Q: What surface of the target does this binder cover?

A: A largely helical, hydrophobic patch with charged edges on FliS, a flagellar secretion chaperone from Thermotogota. The 71-residue minibinder meets it mainly through its third helix. All structures and binding effects here are computed predictions, not measurements.

Q: The target sequence is: MAGKEYSKYYTENQIMTASPAKLVSMLYEGAIKFIDEAVEAINSEDFIKANEKIKRVQDIVLELNLALDMERGGALAQNLRALYNYVFQRLIQANVKKDNDILKEVRGIISDLNSTWKEAMKTLGNTANIASDPNKPRFNISI

The starting binder is: MTNSEFLKETGRQTIELAKGLPPEQQKAVKKMVDKILKKAEEEGAADTDEGFLRVLAALLLIANLVAFLLS

Computed backbone of the complex, before any changes:
Amino acid sequence: MAGKEYSKYYTENQIMTASPAKLVSMLYEGAIKFIDEAVEAINSEDFIKANEKIKRVQDIVLELNLALDMERGGALAQNLRALYNYVFQRLIQANVKKDNDILKEVRGIISDLNSTWKEAMKTLGNTANIASDPNKPRFNISI
Amino acid sequence: MTNSEFLKETGRQTIELAKGLPPEQQKAVKKMVDKILKKAEEEGAADTDEGFLRVLAALLLIANLVAFLLS
């Protein structure tokens, strides 16, 4: 079984051919979809499904955290790691309490990250060919 | 340091980090950071923990991208 959280929504061929920039977009979009499914599951009192979806969001956040370049990013990368750790802990609390307000808070953070990433890829991809370089990873995601 | 000051300093550090990039990319980074900070000020984002964290996340993501491009 593939261990990637976005595999439910994308074919294996799409994942295998995606650029590093596209893979990050897929992670953000997958997290948003899983949050929305968790919110709906909580509203329906389907707490088994809610737990499953929240755990998938946690796995995505962990992959994003692991991809950070702490050496080149310095204090800014340390702050982003701290932010991802905060999001991870909020997801634990959302799952324990079945609290949709916490899930919506996390959704807002990830949605802003997704929007920022898309703008950056559009702007910098036109000048740096970031999306077309499959040999230069955007994040150091390990399998 | 206030939340607003922290966001502005994060933006400044991101623009400073970008000085290692080609000039076209430096301009793009500055434009993105300035847009985020202007919107944050207009919306009073620094006045709440949620607003602060969302703006901080966006700025830090740009900084991480700059760090990657410098590698």
């Amino acid at each position: 079984m593939a261990g990637k959280e976005y595999s439910k929504y994308y074919t294996e061929n799409q994942i295998m051919t995606a650029s590093p920039a596209k893979l990050v977009s897929m992670l953000y979009e997958g997290a948003i979809k899983f949050i929305d499914e968790a919110v709906e599951a909580i509203n329906s009192e389907d707490f088994i499904k809610a737990n499953e979806k929240i755990k998938r969001v946690q796995d995505i956040v962990l992959e994003l955290n692991l991809a950070l370049d702490m050496e080149r990013g310095g204090a800014l990368a340390q702050n982003l790691r701290a932010l991802y750790n905060y999001v991870f802990q909020r997801l634990i609390q959302a799952n324990v309490k079945k609290d949709n307000d916490i899930l919506k808070e996390v959704r807002g953070i990830i949605s802003d990250l997704n929007s920022t990433w898309k703008e950056a890829m559009k702007t910098l991809g036109n000048t740096a060919n970031i999306a077309s370089d499959p040999n230069k990873p955007r994040f150091n995601i390990s399998i | 340091m206030t939340n607003s000051e922290f966001l502005k300093e994060t933006g400044r550090q991101t623009i400073e980090l970008a000085k290692g990039l080609p000039p076209e990319q430096q301009k793009a980074v500055k434009k993105m950071v300035d847009k985020i900070l202007k919107k944050a000020e207009e919306e009073g984002a620094a006045d709440t923990d949620e607003g602060f964290l969302r703006v901080l996340a966006a700025l830090l993501l740009i900084a991480n991208l700059v760090a990657f491009l410098l590698s």

Each mutant is built on, and compared with, the best binder so far, the template. What does Leu65Pro in helix 3 do?

A: Its predicted effect is strongly negative. Leu65 rests against target Trp117, Met121 and Leu124, whereas the mutant cannot be placed reliably. Proline probably disrupts the helix.

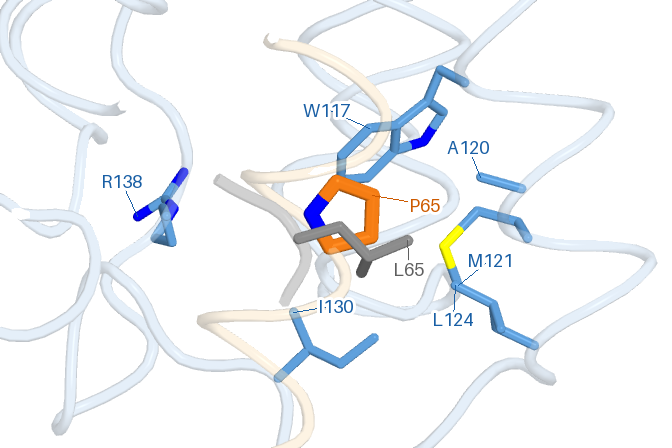
Leu65Pro near target Trp117, Met121 and Leu124, with the old side chain gray, the new one orange and target residues blue. In every panel, a dashed line is a polar contact in that particular model; the text counts only contacts that most of the models share.

Q: What about Thr14Ile and Leu17Lys in helix 1, with Asn64His in helix 3?

A: Together they have a large negative predicted effect. In the template, Thr14 and Leu17 graze target Leu76, and Asn64 meets target Leu80. The mutant's binding position is uncertain, and no single mutation can be blamed.

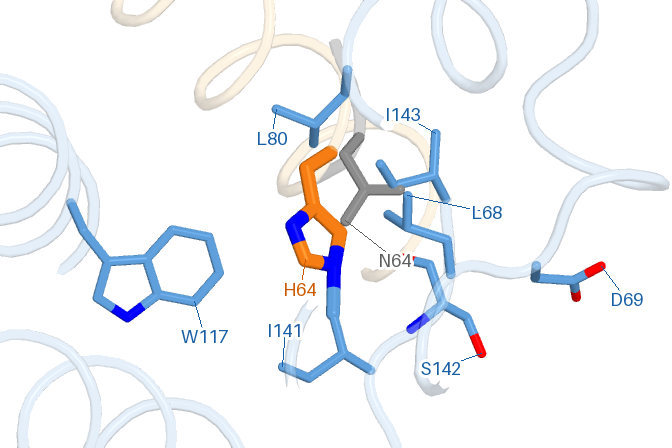
Asn64His near target Leu68, Leu80 and Trp117.

Q: And Ala67Thr, late in helix 3?

A: The predicted effect is strongly positive, and this becomes the template. Alanine touches target Arg72, while threonine also reaches Asp69 in the same loop. A slightly larger, polar side chain plausibly suits that charged edge. Binder Asn64 also gains contact with target Trp117.

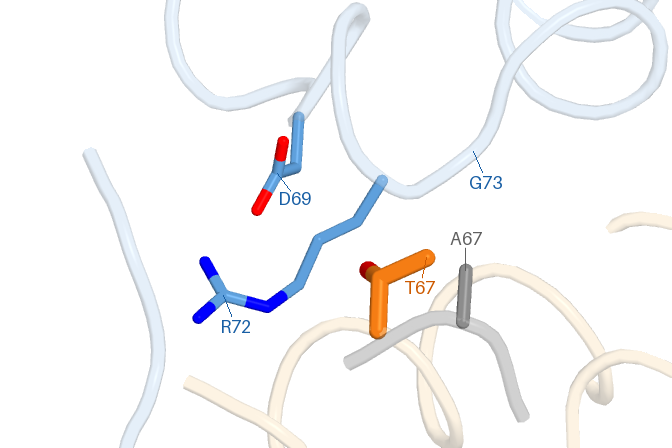
Ala67Thr beside target Asp69, Arg72 and Gly73.

Q: How does Arg54Tyr in helix 3 fare?

A: It is strongly negative in the prediction. Arg54 forms a salt bridge with target Asp112. Tyrosine still touches that aspartate but has no positive charge to offer, which likely explains the loss.

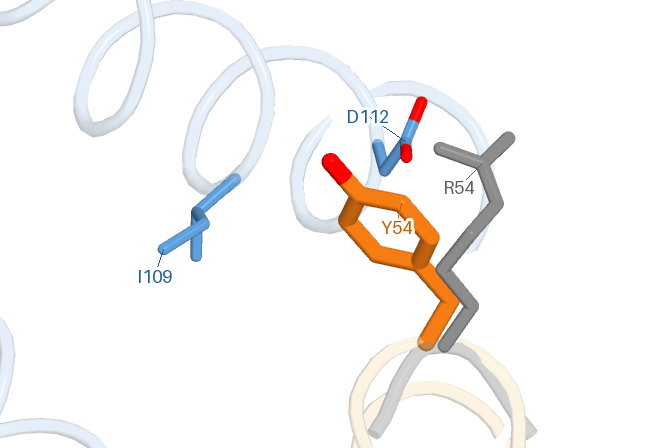
Arg54Tyr beside target Ile109 and Asp112.

Q: What happens with Ile62Met, on the same helix?

A: The predicted effect is negative. Ile62 only brushes target Ala120, whereas methionine settles against it and Thr116. However, binder Leu61 loses target Leu80, and binder Asn64 loses target Trp117, so the longer side chain may unsettle its neighbours.

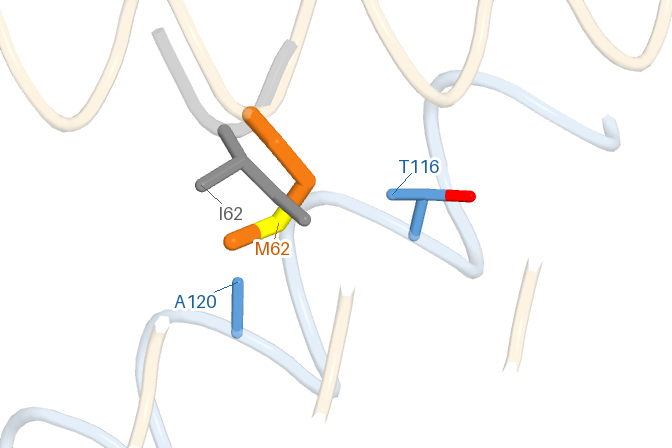
Ile62Met beside target Thr116 and Ala120.

Q: And Leu60Tyr, midway along helix 3?

A: A large negative effect is predicted. Leu60 nestles against target Leu76, Asn79 and Leu80. Tyrosine keeps those partners and hydrogen-bonds to Asn79, but the binder shifts and its Gln13 leaves target Leu76. The ring seems to fit this spot poorly.

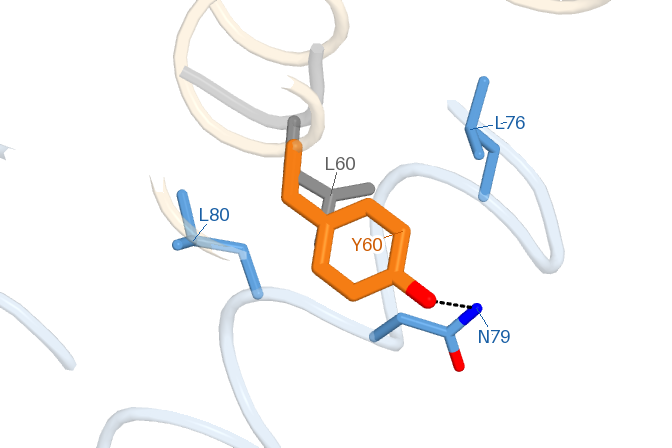
Leu60Tyr among target Leu76, Asn79 and Leu80.

Q: What does Leu65Arg do?

A: Its predicted effect is strongly negative. Like leucine, arginine lies against target Trp117, Ala120, Met121 and Leu124. The likely cost is placing a charge among these hydrophobic residues.

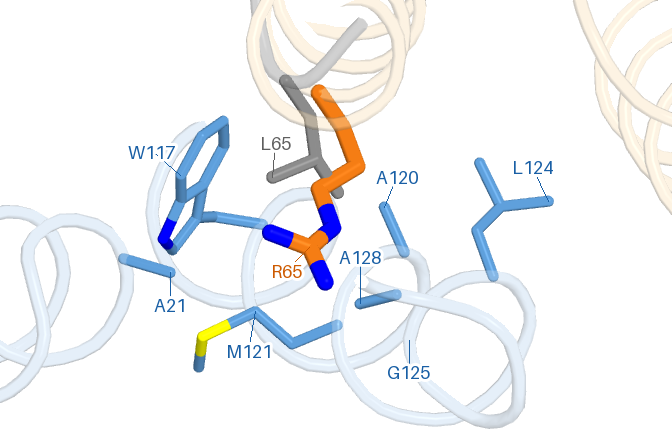
Leu65Arg among target Trp117, Ala120, Met121 and Leu124.

Q: How about Phe6Tyr and Gln13Met in helix 1, with Leu61Phe in helix 3?

A: The prediction is strongly negative for the set. Tyr6 turns a faint contact with target Asn79 into a hydrogen bond, and position 13 stays on target Leu76. Position 61 keeps target Leu113, Thr116 and Trp117 but trades Leu80 for Tyr28. The ring may crowd that pocket, though its effect is not isolated.

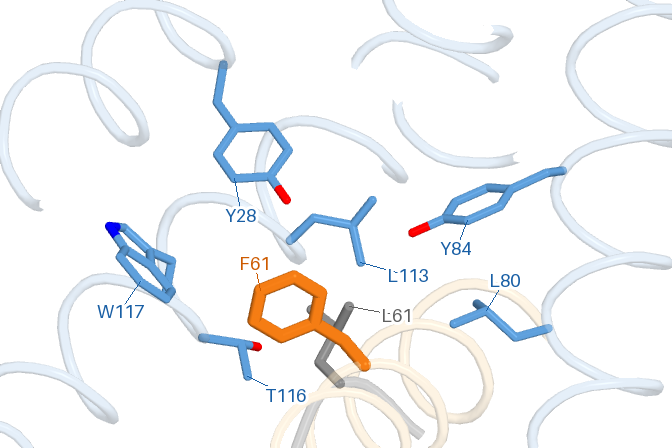
Leu61Phe among target Tyr28, Leu80, Leu113, Thr116 and Trp117.

Q: And Met32Val in helix 2?

A: That has a large negative predicted effect. Methionine spans target Ala120, Thr123 and Leu124, while valine reaches only Thr123, and binder Gln25 also slips off target Leu124. Valine is probably too short to cover this stretch.

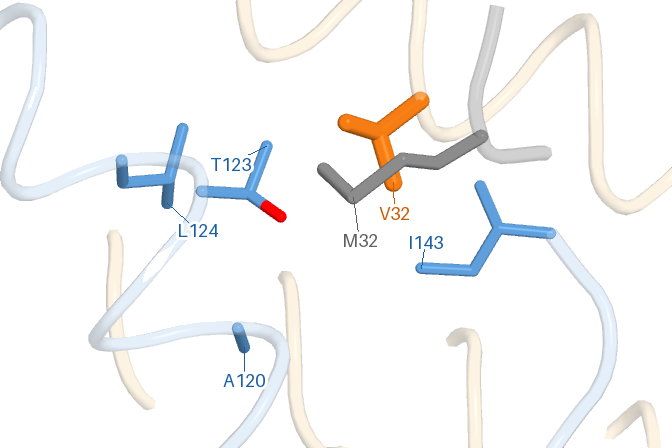
Met32Val near target Ala120, Thr123 and Leu124.

Q: What about Ala63Ile in helix 3?

A: The predicted effect is strongly negative. Ala63 sits against target Leu76, and with isoleucine no dependable arrangement emerges. There may be too little room for a branched side chain.

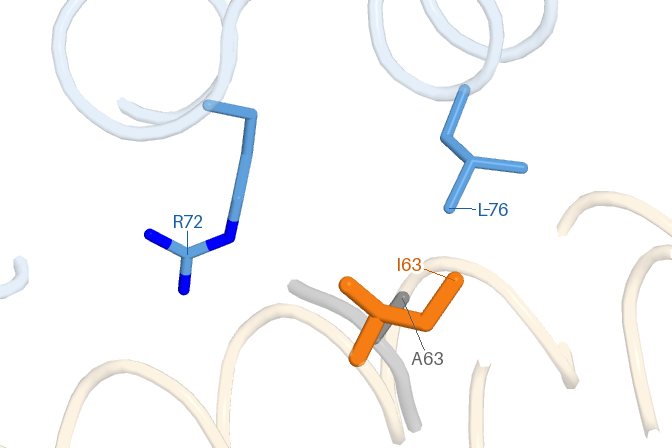
Ala63Ile near target Arg72 and Leu76.

Q: What comes of Ala28Glu in helix 2, with Asp49Lys and Leu65Ala in helix 3?

A: The predicted effect is positive, and all three enter the template. Glu28 rests on target Thr123, which alanine only skims. Asp49 has no lasting partner, but lysine lies against target Tyr86 and hydrogen-bonds to it. Ala65 keeps only target Trp117 from leucine's contacts. The new contacts may outweigh that loss, but the credit belongs to the combination.

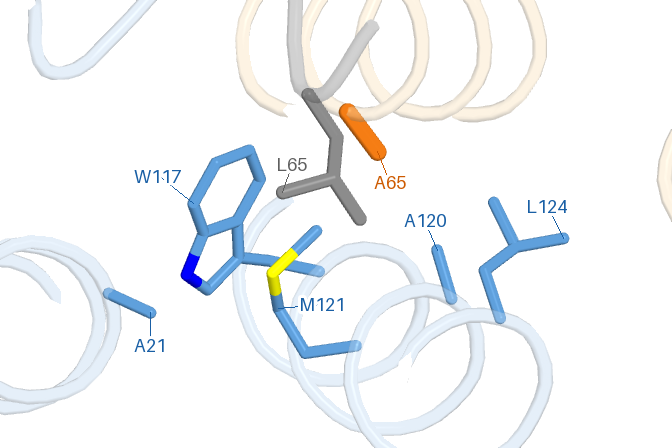
Leu65Ala near target Trp117, Ala120, Met121 and Leu124.

Q: And Ala58Lys in helix 3?

A: A positive effect is predicted, so the template takes this mutation too. Alanine hardly reaches target Thr116, whereas lysine extends to target Asp112. Opposite charges may help, although the modelled contact is packing rather than a salt bridge. Binder Arg54 also gains target Ile109.

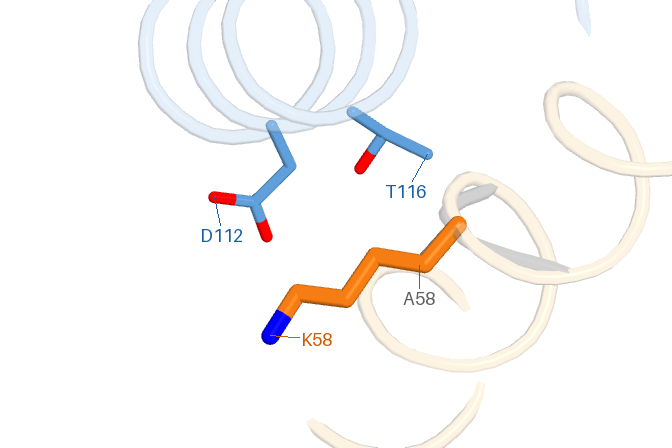
Ala58Lys beside target Asp112 and Thr116.

Q: What does Glu28Pro do?

A: The predicted effect is about neutral, and Glu28 stays. Contact with target Thr123 weakens, and binder Glu24 and Gln25 lose target Thr127 and Ala128, respectively. These outlying contacts apparently matter little.

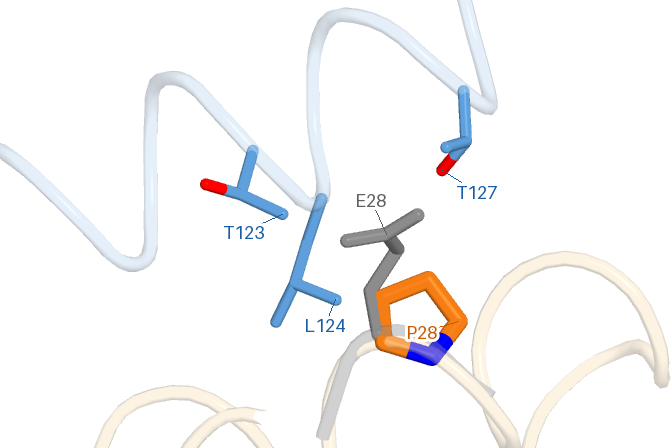
Glu28Pro near target Thr123, Leu124 and Thr127.

Q: How about Ala65Val?

A: Essentially no change is predicted, so the template keeps alanine. Valine adds target Ala120 and Met121 to the Trp117 contact, while binder Arg54 loses target Ile109. Either small hydrophobic residue seems adequate.

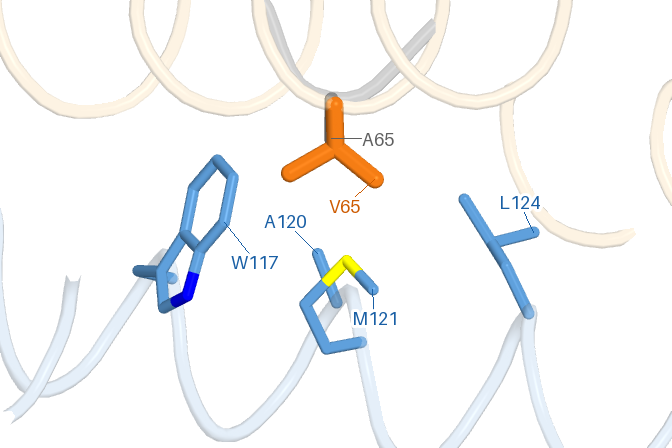
Ala65Val beside target Trp117, Ala120 and Met121.

Q: And Glu28His?

A: It is roughly neutral in the prediction and is not kept. Histidine touches target Thr123 as glutamate does, suggesting that a negative charge is unnecessary here.

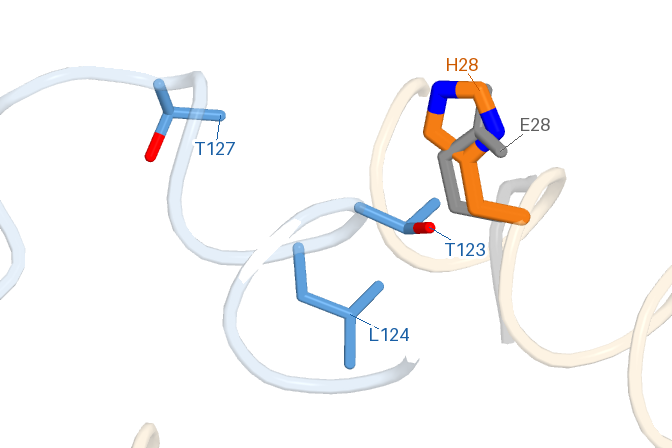
Glu28His near target Thr123, Leu124 and Thr127.

Q: What about Phe6Val, Lys49Ile and Ser71Glu together?

A: Their predicted effect is strongly negative. Val6 loses a faint contact with target Asn79, and Ile49 gives up both the hydrogen bond and the packing with target Tyr86. At the binder's tail, Glu71 still touches target Arg72 but brings a negative charge near target Asp69. Both lost contacts and repulsion could contribute.

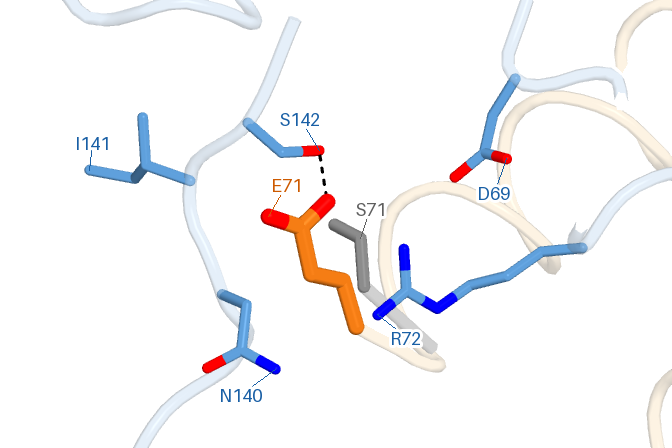
Ser71Glu near target Asp69 and Arg72.

Q: And Leu60Gln?

A: A large negative effect is predicted. Glutamine keeps target Asn79 and Leu80 and hydrogen-bonds to the Asn79 backbone, but loses Leu76. As with tyrosine, a hydrogen bond apparently cannot replace leucine's hydrophobic fit.

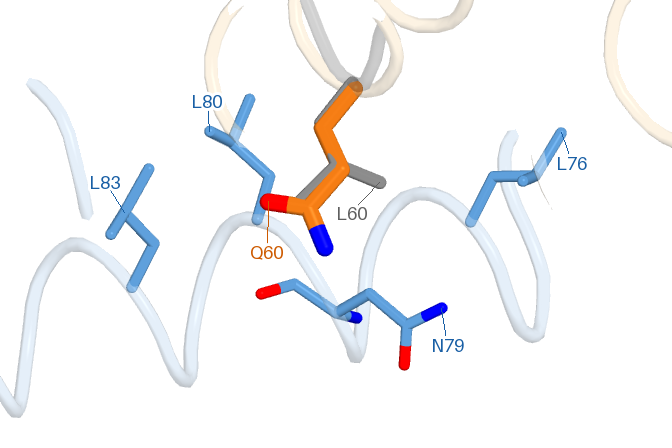
Leu60Gln among target Leu76, Asn79 and Leu80.

Q: Which design comes out best overall?

A: The template carrying Ala28Glu, Asp49Lys, Ala58Lys, Leu65Ala and Ala67Thr, whose combined predicted effect relative to the start is strongly positive. Its sequence is: MTNSEFLKETGRQTIELAKGLPPEQQKEVKKMVDKILKKAEEEGAADTKEGFLRVLAKLLLIANAVTFLLS

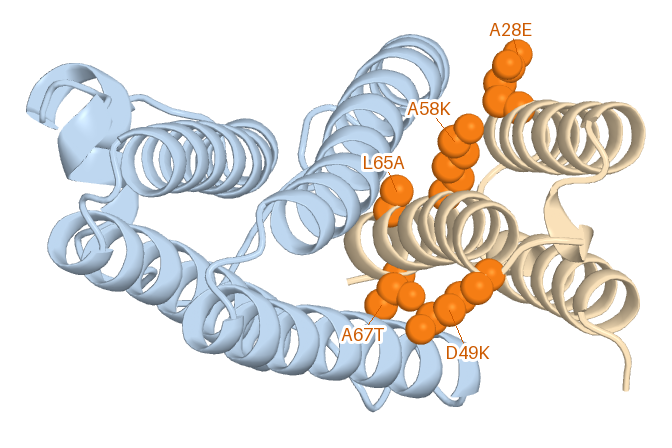
The whole final complex, with the target pale blue, the binder pale orange and side chains that differ from the start as orange spheres.

Q: So what does this target want from a binder?

A: The predictions favor an unbroken helix 3 with a well-fitted hydrophobic centre: Leu60 against target Leu76 and Leu80, Leu61 against target Leu113 and Trp117, a small Ala63, and alanine or valine at 65. From helix 2, the long Met32 covers target Ala120 and Leu124, while position 28 is tolerant.

Around that centre, they favor matched polar side chains: Thr67 at the target's Asp69 and Arg72 loop, Arg54 and Lys58 at target Asp112, and possibly Lys49 at target Tyr86, though it only ever changes alongside other residues.

On the binder, they disfavor proline or arginine at 65, tyrosine or glutamine at 60, methionine at 62, extra bulk at 63, shortening residue 32 and removing the charge at 54. An acidic residue near target Asp69 may also be worth avoiding.